Researcher: The target is the phosphocarrier protein HPr, from the Terrabacteria group: MISGDVMVMNKSGLHARPAAMLVKTASDYKSTVNIEFNGRKGNAKSIIAVLALGVNNGARIKVSVDGEDEQAAFDAIIKLIETMKE

The starting nanobody, numbered sequentially, is: QVQLQESGGGLVQAGGSLRLSCAASGHTSGYNIRGWFRQAPGKEREFVGAIDWDNGRTSYADSVKDRFTISRDNAKNTVYLEMNNLKPEDTAVYYCAAFPDSIDSGLDIDEDFYWGQGTQVTVSS

Structure prediction before any mutation:
């Protein structure tokens, strides 16, 4: 299992289109991917779970990844979050 | 193709209540999530809550948890948003959405979300 913190700095946070992009990227991997924010954890492969976390611009979240492709999944998720433009 | 029609918006005083409706029509198979989003002037559209049509499970944003309730009427293919103890910060255009659960790989955001036209909710102090 790999976990790490990342700042969500895009204007929209993890709402609507950015959330869907995160879910799509996480779904490409076999590993379990979770996002933790304000003491709540959500499955990053579920659009409802990600949206319900309420991650806004400026939030610090924890990304946790566990599985056979966990390093590749973790790297892809962190890169996506750090490079989102909207 | 799914078509969504919101109704029930309006002006309400703080502490008041309002119920929004979203009627769906068209080919709704595979679009099992019905959700509500809102957008205040100058802000990004944000998630309010959703219901899984198949099992009735609901999820809510923290800012509305315990104040808003989502329910459904299967016969009318309609989802409701009951909003209680409304606050000025709840002022926004509220949008209904229909989309699939993303548990399966391959969610395409350009083809997988249907949106209503929106209904204005204004909460005055």
């Amino acid at each position: 299992m790999i976990s790490g913190d990342v700042m969500v700095m895009n204007k929209s946070g993890l709402h609507a289109r950015p959330a869907a992009m995160l879910v799509k990227t996480a779904s490409d991997y076999k590993s379990t991917v979770n996002i933790e924010f304000n003491g709540r954890k959500g499955n990053a492969k579920s659009i409802i779970a990600v949206l319900a976390l309420g991650v806004n611009n400026g939030a610090r979240i924890k990304v946790s990844v566990d599985g056979e492709d966990e390093q590749a999944a973790f790297d892809a998720i962190i890169k996506l979050i750090e490079t989102m433009k909207e | 193709q799914v078509q969504l029609q919101e109704s029930g918006g309006g002006l309400v005083q703080a502490g008041g209540s309002l119920r929004l409706s979203c009627a769906a029509s068209g080919h709704t198979s595979g679009y099992n999530i019905r959700g509500w989003f809102r957008q205040a002037p100058g802000k990004e559209r944000e998630f309010v809550g959703a219901i899984d049509w198949d099992n009735g499970r609901t999820s809510y944003a923290d800012s509305v948890k315990d104040r808003f309730t989502i329910s459904r009427d299967n016969a009318k293919n309609t989802v409701y948003l009951e909003m209680n103890n409304l606050k000025p910060e709840d002022t926004a255009v509220y949008y209904c959405a229909a989309f699939p659960d993303s548990i399966d790989s391959g969610l395409d955001i350009d083809e997988d979300f249907y949106w209503g036209q929106g209904t204005q909710v204004t909460v005055s102090s």

All structures and binding effects here are computed predictions, with no experimental measurements behind them.

The first mutant is D52->N + S105->P, in the binder's CDR2 and CDR3, where neither original residue steadily touches HPr. How does it fare?

Modeller: The calculation strongly favors it, making it the running best. N52 makes no steady contact and P105 grazes target S27. Elsewhere, binder D101 engages target S46 and the I48 backbone, and binder W115 meets target A16. Proline may stiffen the loop, but neither mutation is tested alone.

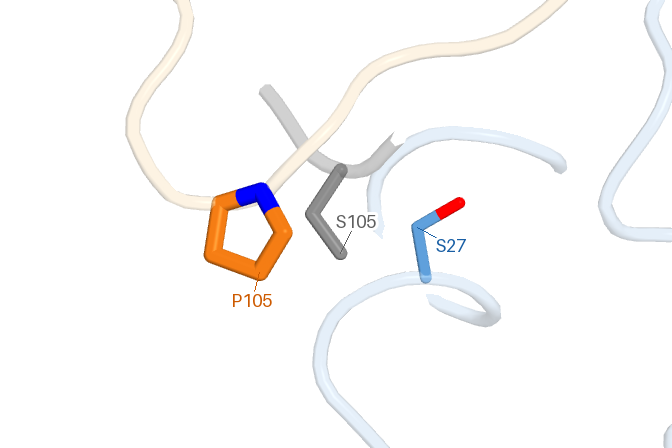
S105->P near target S27, with the old side chain gray, the new one orange and target residues blue. Dashes in these pictures mark polar contacts in a single prediction; some don't hold up in repeat predictions, and the text doesn't count them.

Researcher: In CDR3, F113 rests against target A16 and A20. What about F113->W?

Modeller: It is disfavored. Tryptophan keeps A16 and trades A20 for target I47, while the contacts just gained by binder D101 and W115 disappear. The larger ring may displace its neighbors.

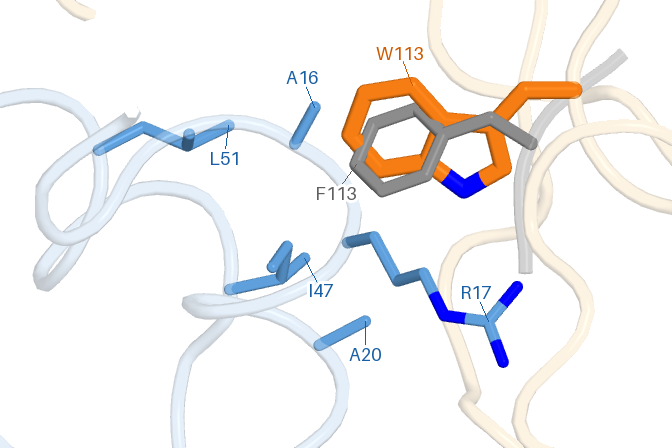
F113->W beside target A16, A20 and I47.

Researcher: Next door, binder D112 lies against target A20. What does D112->Y do?

Modeller: It is predicted to stabilize the complex and is kept. Tyrosine covers both A20 and target I47, a nonpolar patch that probably suits a ring better than a charge. Binder D101 loses its hold on target S46.

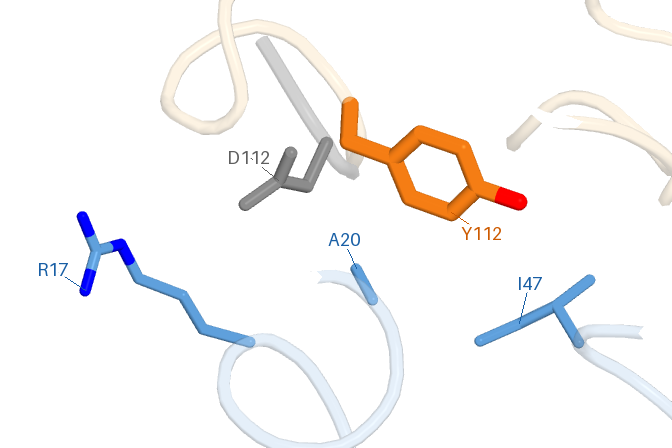
D112->Y with target R17, A20 and I47.

Researcher: CDR3's D101 now only brushes target I47. And D101->V?

Modeller: The calculation favors it, so it joins the running best. Valine also only brushes I47, so contacts don't explain the gain, though shedding an unpartnered charge might.

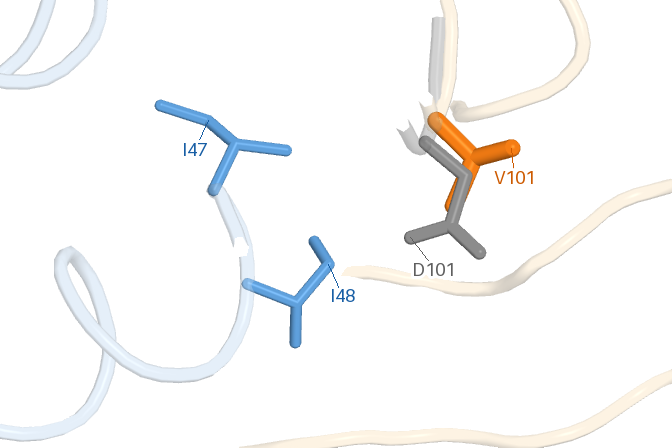
D101->V near target I47 and I48.

Researcher: What about Y112->S, replacing the binder ring on target A20 and I47?

Modeller: That is predicted to destabilize the complex. Serine scarcely reaches A20 and loses I47, presumably being too small and polar to cover them.

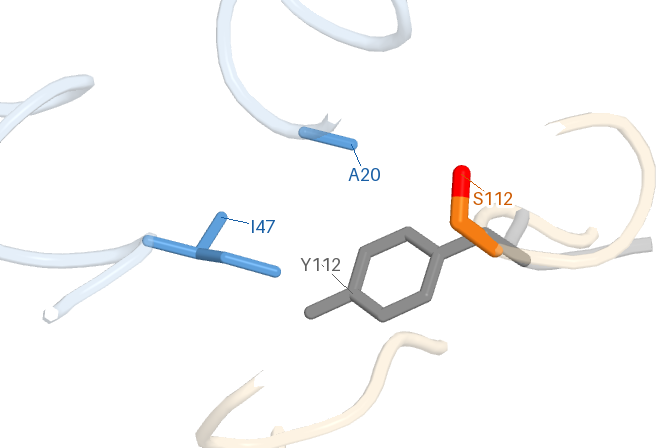
Y112->S beside target A20 and I47.

Researcher: Binder F113 currently sits on target A16. How does F113->V compare?

Modeller: It is strongly disfavored. Valine just skims target A16 and R17, and framework packing against target S12, H15 and R40 is lost. The ring may help seat the whole binder.

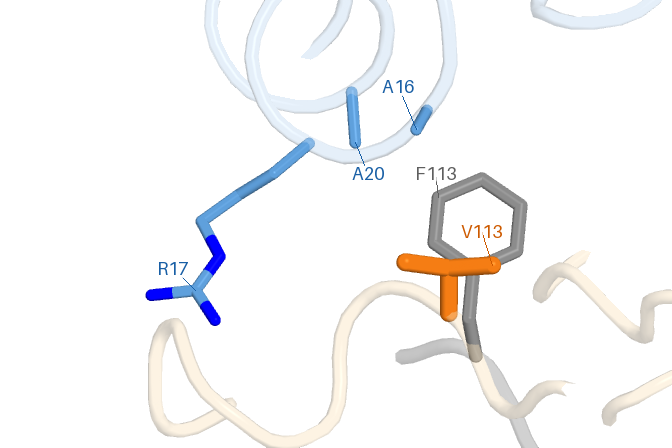
F113->V with target A16, R17 and A20.

Researcher: And F113->K, at that same contact with target A16?

Modeller: A large destabilization is predicted, with no reliable pose from which to read contacts. A charge plausibly suits this nonpolar spot poorly.

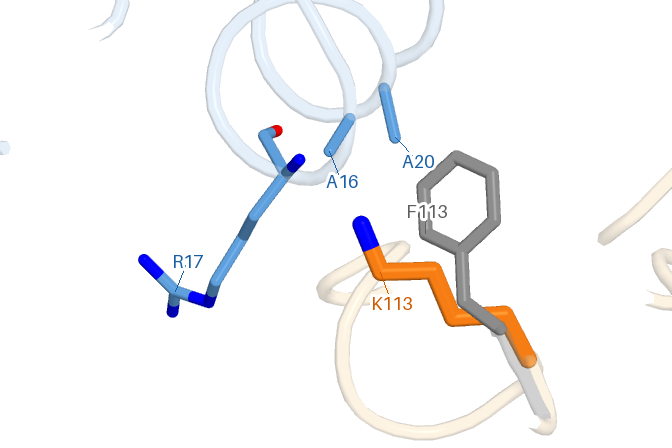
F113->K laid onto the earlier design's pose, near target A16, R17 and A20.

Researcher: Take V101->S + D104->W + D110->Q + F113->M, all in CDR3. The first two positions graze target I47 and K24, respectively, D110 forms a salt bridge with target R17, and F113 covers target A16.

Modeller: The calculation heavily disfavors the combination. The pose shifts: S101 still grazes I47 and M113 keeps A16, but W104 has no steady partner and Q110 hardly meets R17. Losing the salt bridge may contribute, though no single cause is isolated.

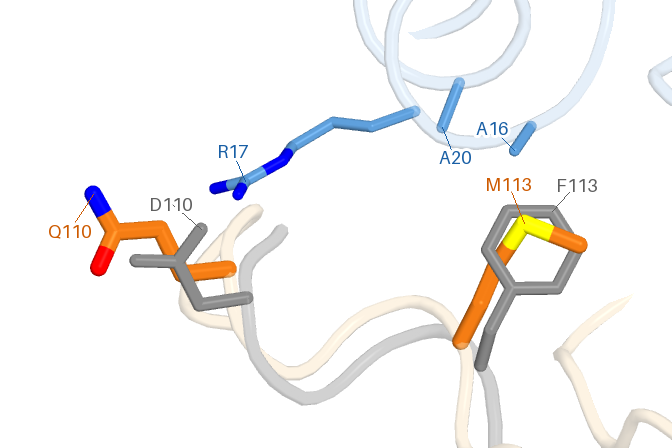
F113->M + D110->Q with target A16, R17 and A20.

Researcher: What does V101->I do to the binder's light contact with target I47?

Modeller: Predicted stability is essentially unchanged, so valine stays. Isoleucine's extra carbon brings no firmer contact.

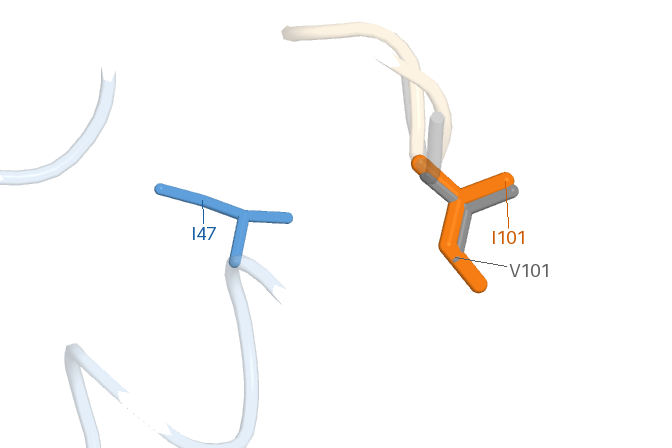
V101->I beside target I47.

Researcher: CDR3's P100 also skims target I47. What about P100->R?

Modeller: It is predicted to destabilize the complex greatly. Arginine still only skims I47, while framework contacts with target S12 and H15 disappear. Proline may be holding the loop's shape.

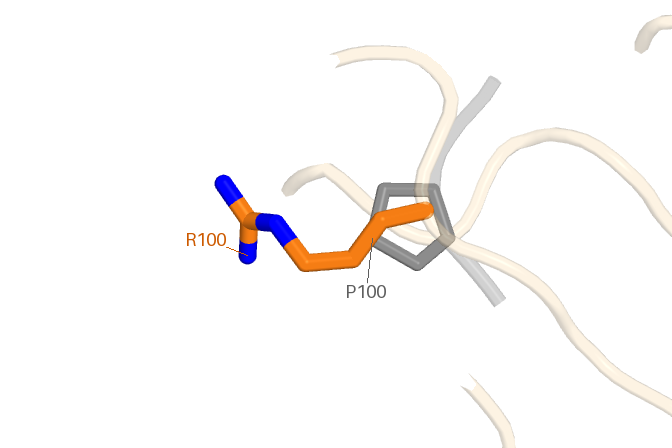
P100->R, with no target residue close enough to draw.

Researcher: How about D104->E + F113->I, where the binder brushes target K24 and rests on target A16?

Modeller: This pair is strongly disfavored and yields no trustworthy pose. The earlier single mutants make losing F113 the likelier cause, but E104 cannot be excluded.

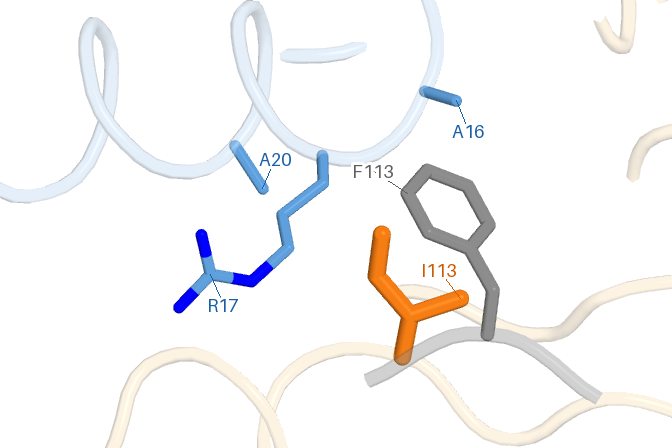
F113->I near target A16, R17 and A20.

Researcher: CDR3's I103 nestles against target A20, V23 and K24, and F113 against target A16. What of I103->L + F113->W?

Modeller: The calculation disfavors it by a wide margin. Leucine keeps the same partners, while tryptophan adds target A20, I47 and a hydrogen bond to the A16 backbone. Binder E46 loses target H15, but the contacts hardly explain so large a drop.

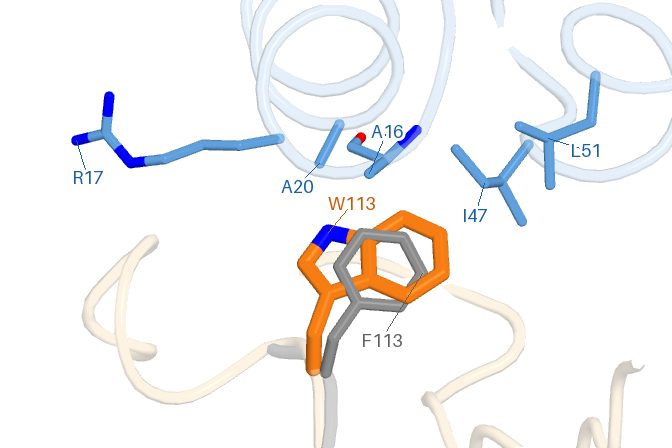
F113->W among target A16, A20, I47 and L51.

Researcher: Consider I33->S + D104->E + L107->F + Y112->R. CDR1's I33 grazes target I48, CDR3's D104 and L107 graze target K24, and Y112 covers target A20 and I47.

Modeller: Marked destabilization is predicted. S33 settles against I48 and the F107 backbone hydrogen-bonds to K24, but E104 and R112 lack steady contacts. Uncovering the nonpolar patch may hurt, as with Y112->S, although the effects are entangled.

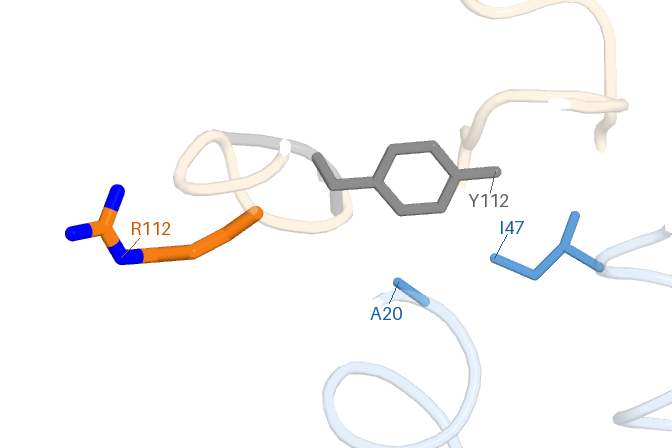
Y112->R with target A20 and I47.

Researcher: The backbone of binder P105 now hydrogen-bonds to target K24, which binder L107 lightly touches. What happens with P105->M + L107->K?

Modeller: It is heavily disfavored, and no dependable pose emerges. A looser loop or repulsion between the lysines is possible, but both are guesses.

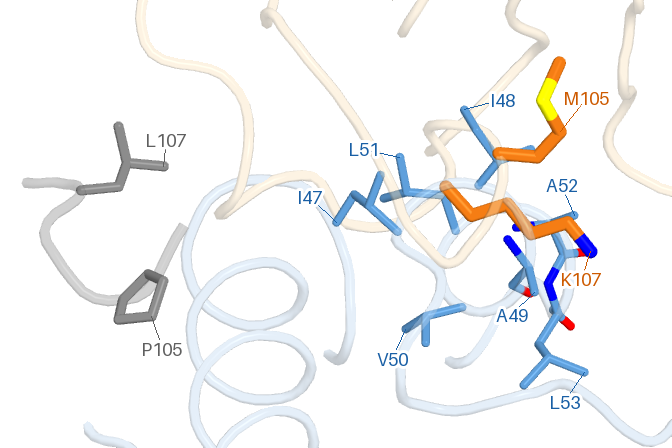
P105->M + L107->K laid onto the earlier design's pose, with target I47 through L53.

Researcher: CDR3's F99 lies across target I47, I48 and L51. And F99->V?

Modeller: That is predicted to destabilize the complex sharply. Valine retains only I47, and binder I103 loses target A20. Spanning this hydrophobic surface seems to take a large side chain.

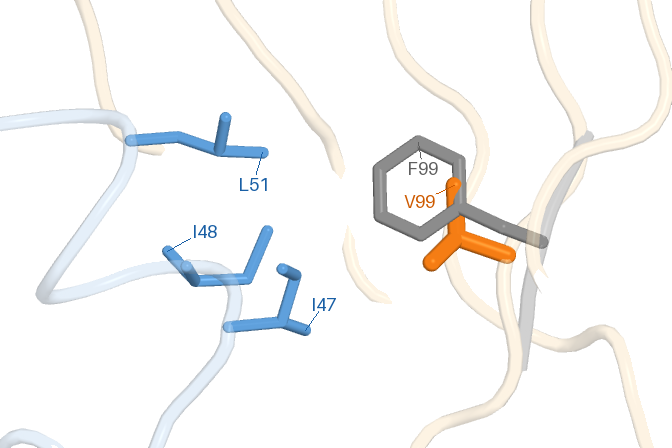
F99->V against target I47, I48 and L51.

Researcher: What about F113->L, at the binder's contact with target A16?

Modeller: The calculation strongly disfavors it and settles on no reliable pose. Hydrophobicity alone appears insufficient here, suggesting that the flat ring matters.

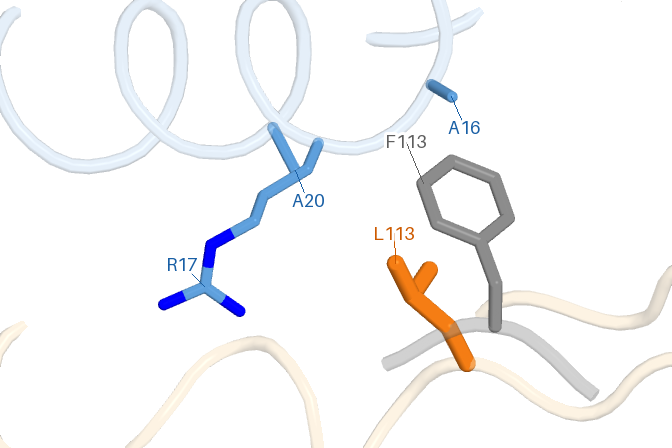
F113->L near target A16, R17 and A20.

Researcher: Take R57->D + V101->D + S102->Q + Y112->V. CDR2's R57 and CDR3's S102 have no steady contacts, V101 brushes target I47, and Y112 covers target A20 and I47.

Modeller: This mutant is favored and becomes the running best. The restored D101 packs against target S46 and I48 and hydrogen-bonds to S46 and the I47 and I48 backbone. Q102 grazes target K45, V112 keeps A20, and D57 has no steady partner. Framework E44 gains a salt bridge to target K11 and a hydrogen bond to target S12. Aspartate at 101 may pay off only when its hydrogen bonds form, which would fit valine's earlier advantage, but no mutation can take sole credit.

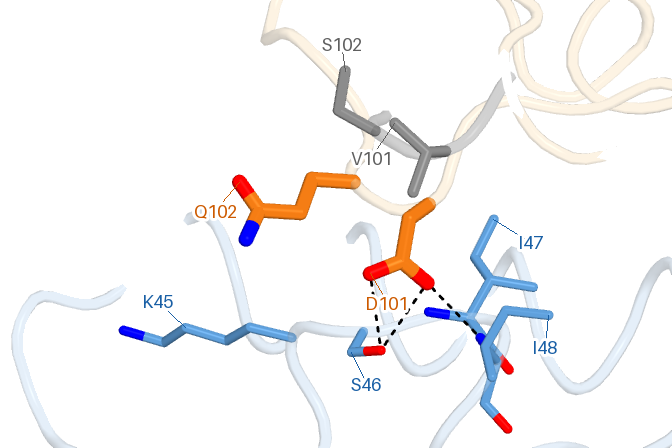
V101->D + S102->Q beside target K45, S46, I47 and I48.

Researcher: Binder D104 now has no steady contact. What does D104->A do?

Modeller: It makes little difference to the calculation, so D104 stays. Alanine likewise finds no partner.

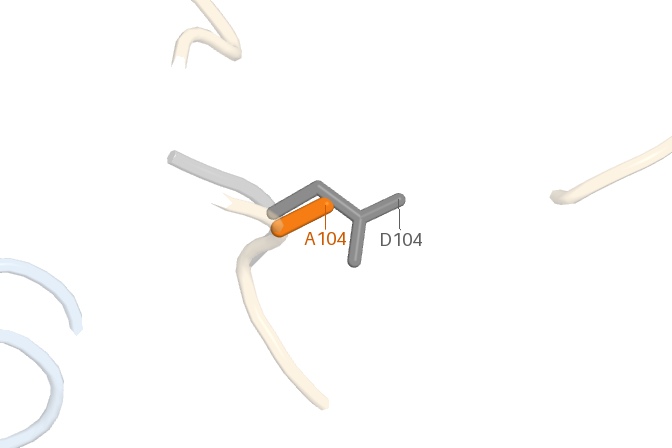
D104->A, with no target residue near enough to show.

Researcher: Which design is best overall?

Modeller: The one carrying D52->N + R57->D + S102->Q + S105->P + D112->V, which the calculation strongly favors over the start and places with confidence: QVQLQESGGGLVQAGGSLRLSCAASGHTSGYNIRGWFRQAPGKEREFVGAINWDNGDTSYADSVKDRFTISRDNAKNTVYLEMNNLKPEDTAVYYCAAFPDQIDPGLDIDEVFYWGQGTQVTVSS

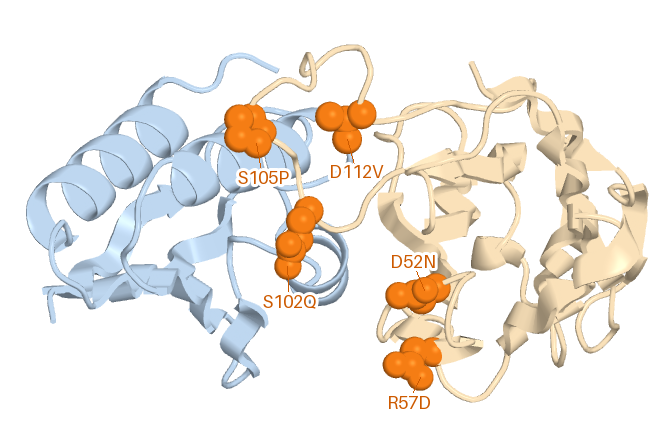
The final complex, with the target pale blue, the binder pale orange and side chains that differ from the start as orange spheres.

Researcher: What does this target want from a binder?

Modeller: The predictions favor a closely fitted hydrophobic CDR3 against HPr's helices. The clearest evidence supports phenylalanine at binder 99, on target I47 and L51, and at 113, on target A16. Position 112 appears to want nonpolar surface against target A20, from tyrosine or, in the final combination, valine.

Binder I103 and I109 extend the packing around target A20, I33 meets target I48, and framework F37, F47 and W115 cover target A16, L51 and A52. Salt bridges join binder E44, D62 and D110 to target K11, R40 and R17, respectively. None of these positions is tested alone. At binder 101, the predictions accept either a hydrogen-bonded aspartate or a branched nonpolar residue.

They argue against replacing F113, even with tryptophan, shrinking F99, putting serine or a charge at 112, and swapping P100 for arginine. Extra contacts alone do not guarantee a more stable predicted complex.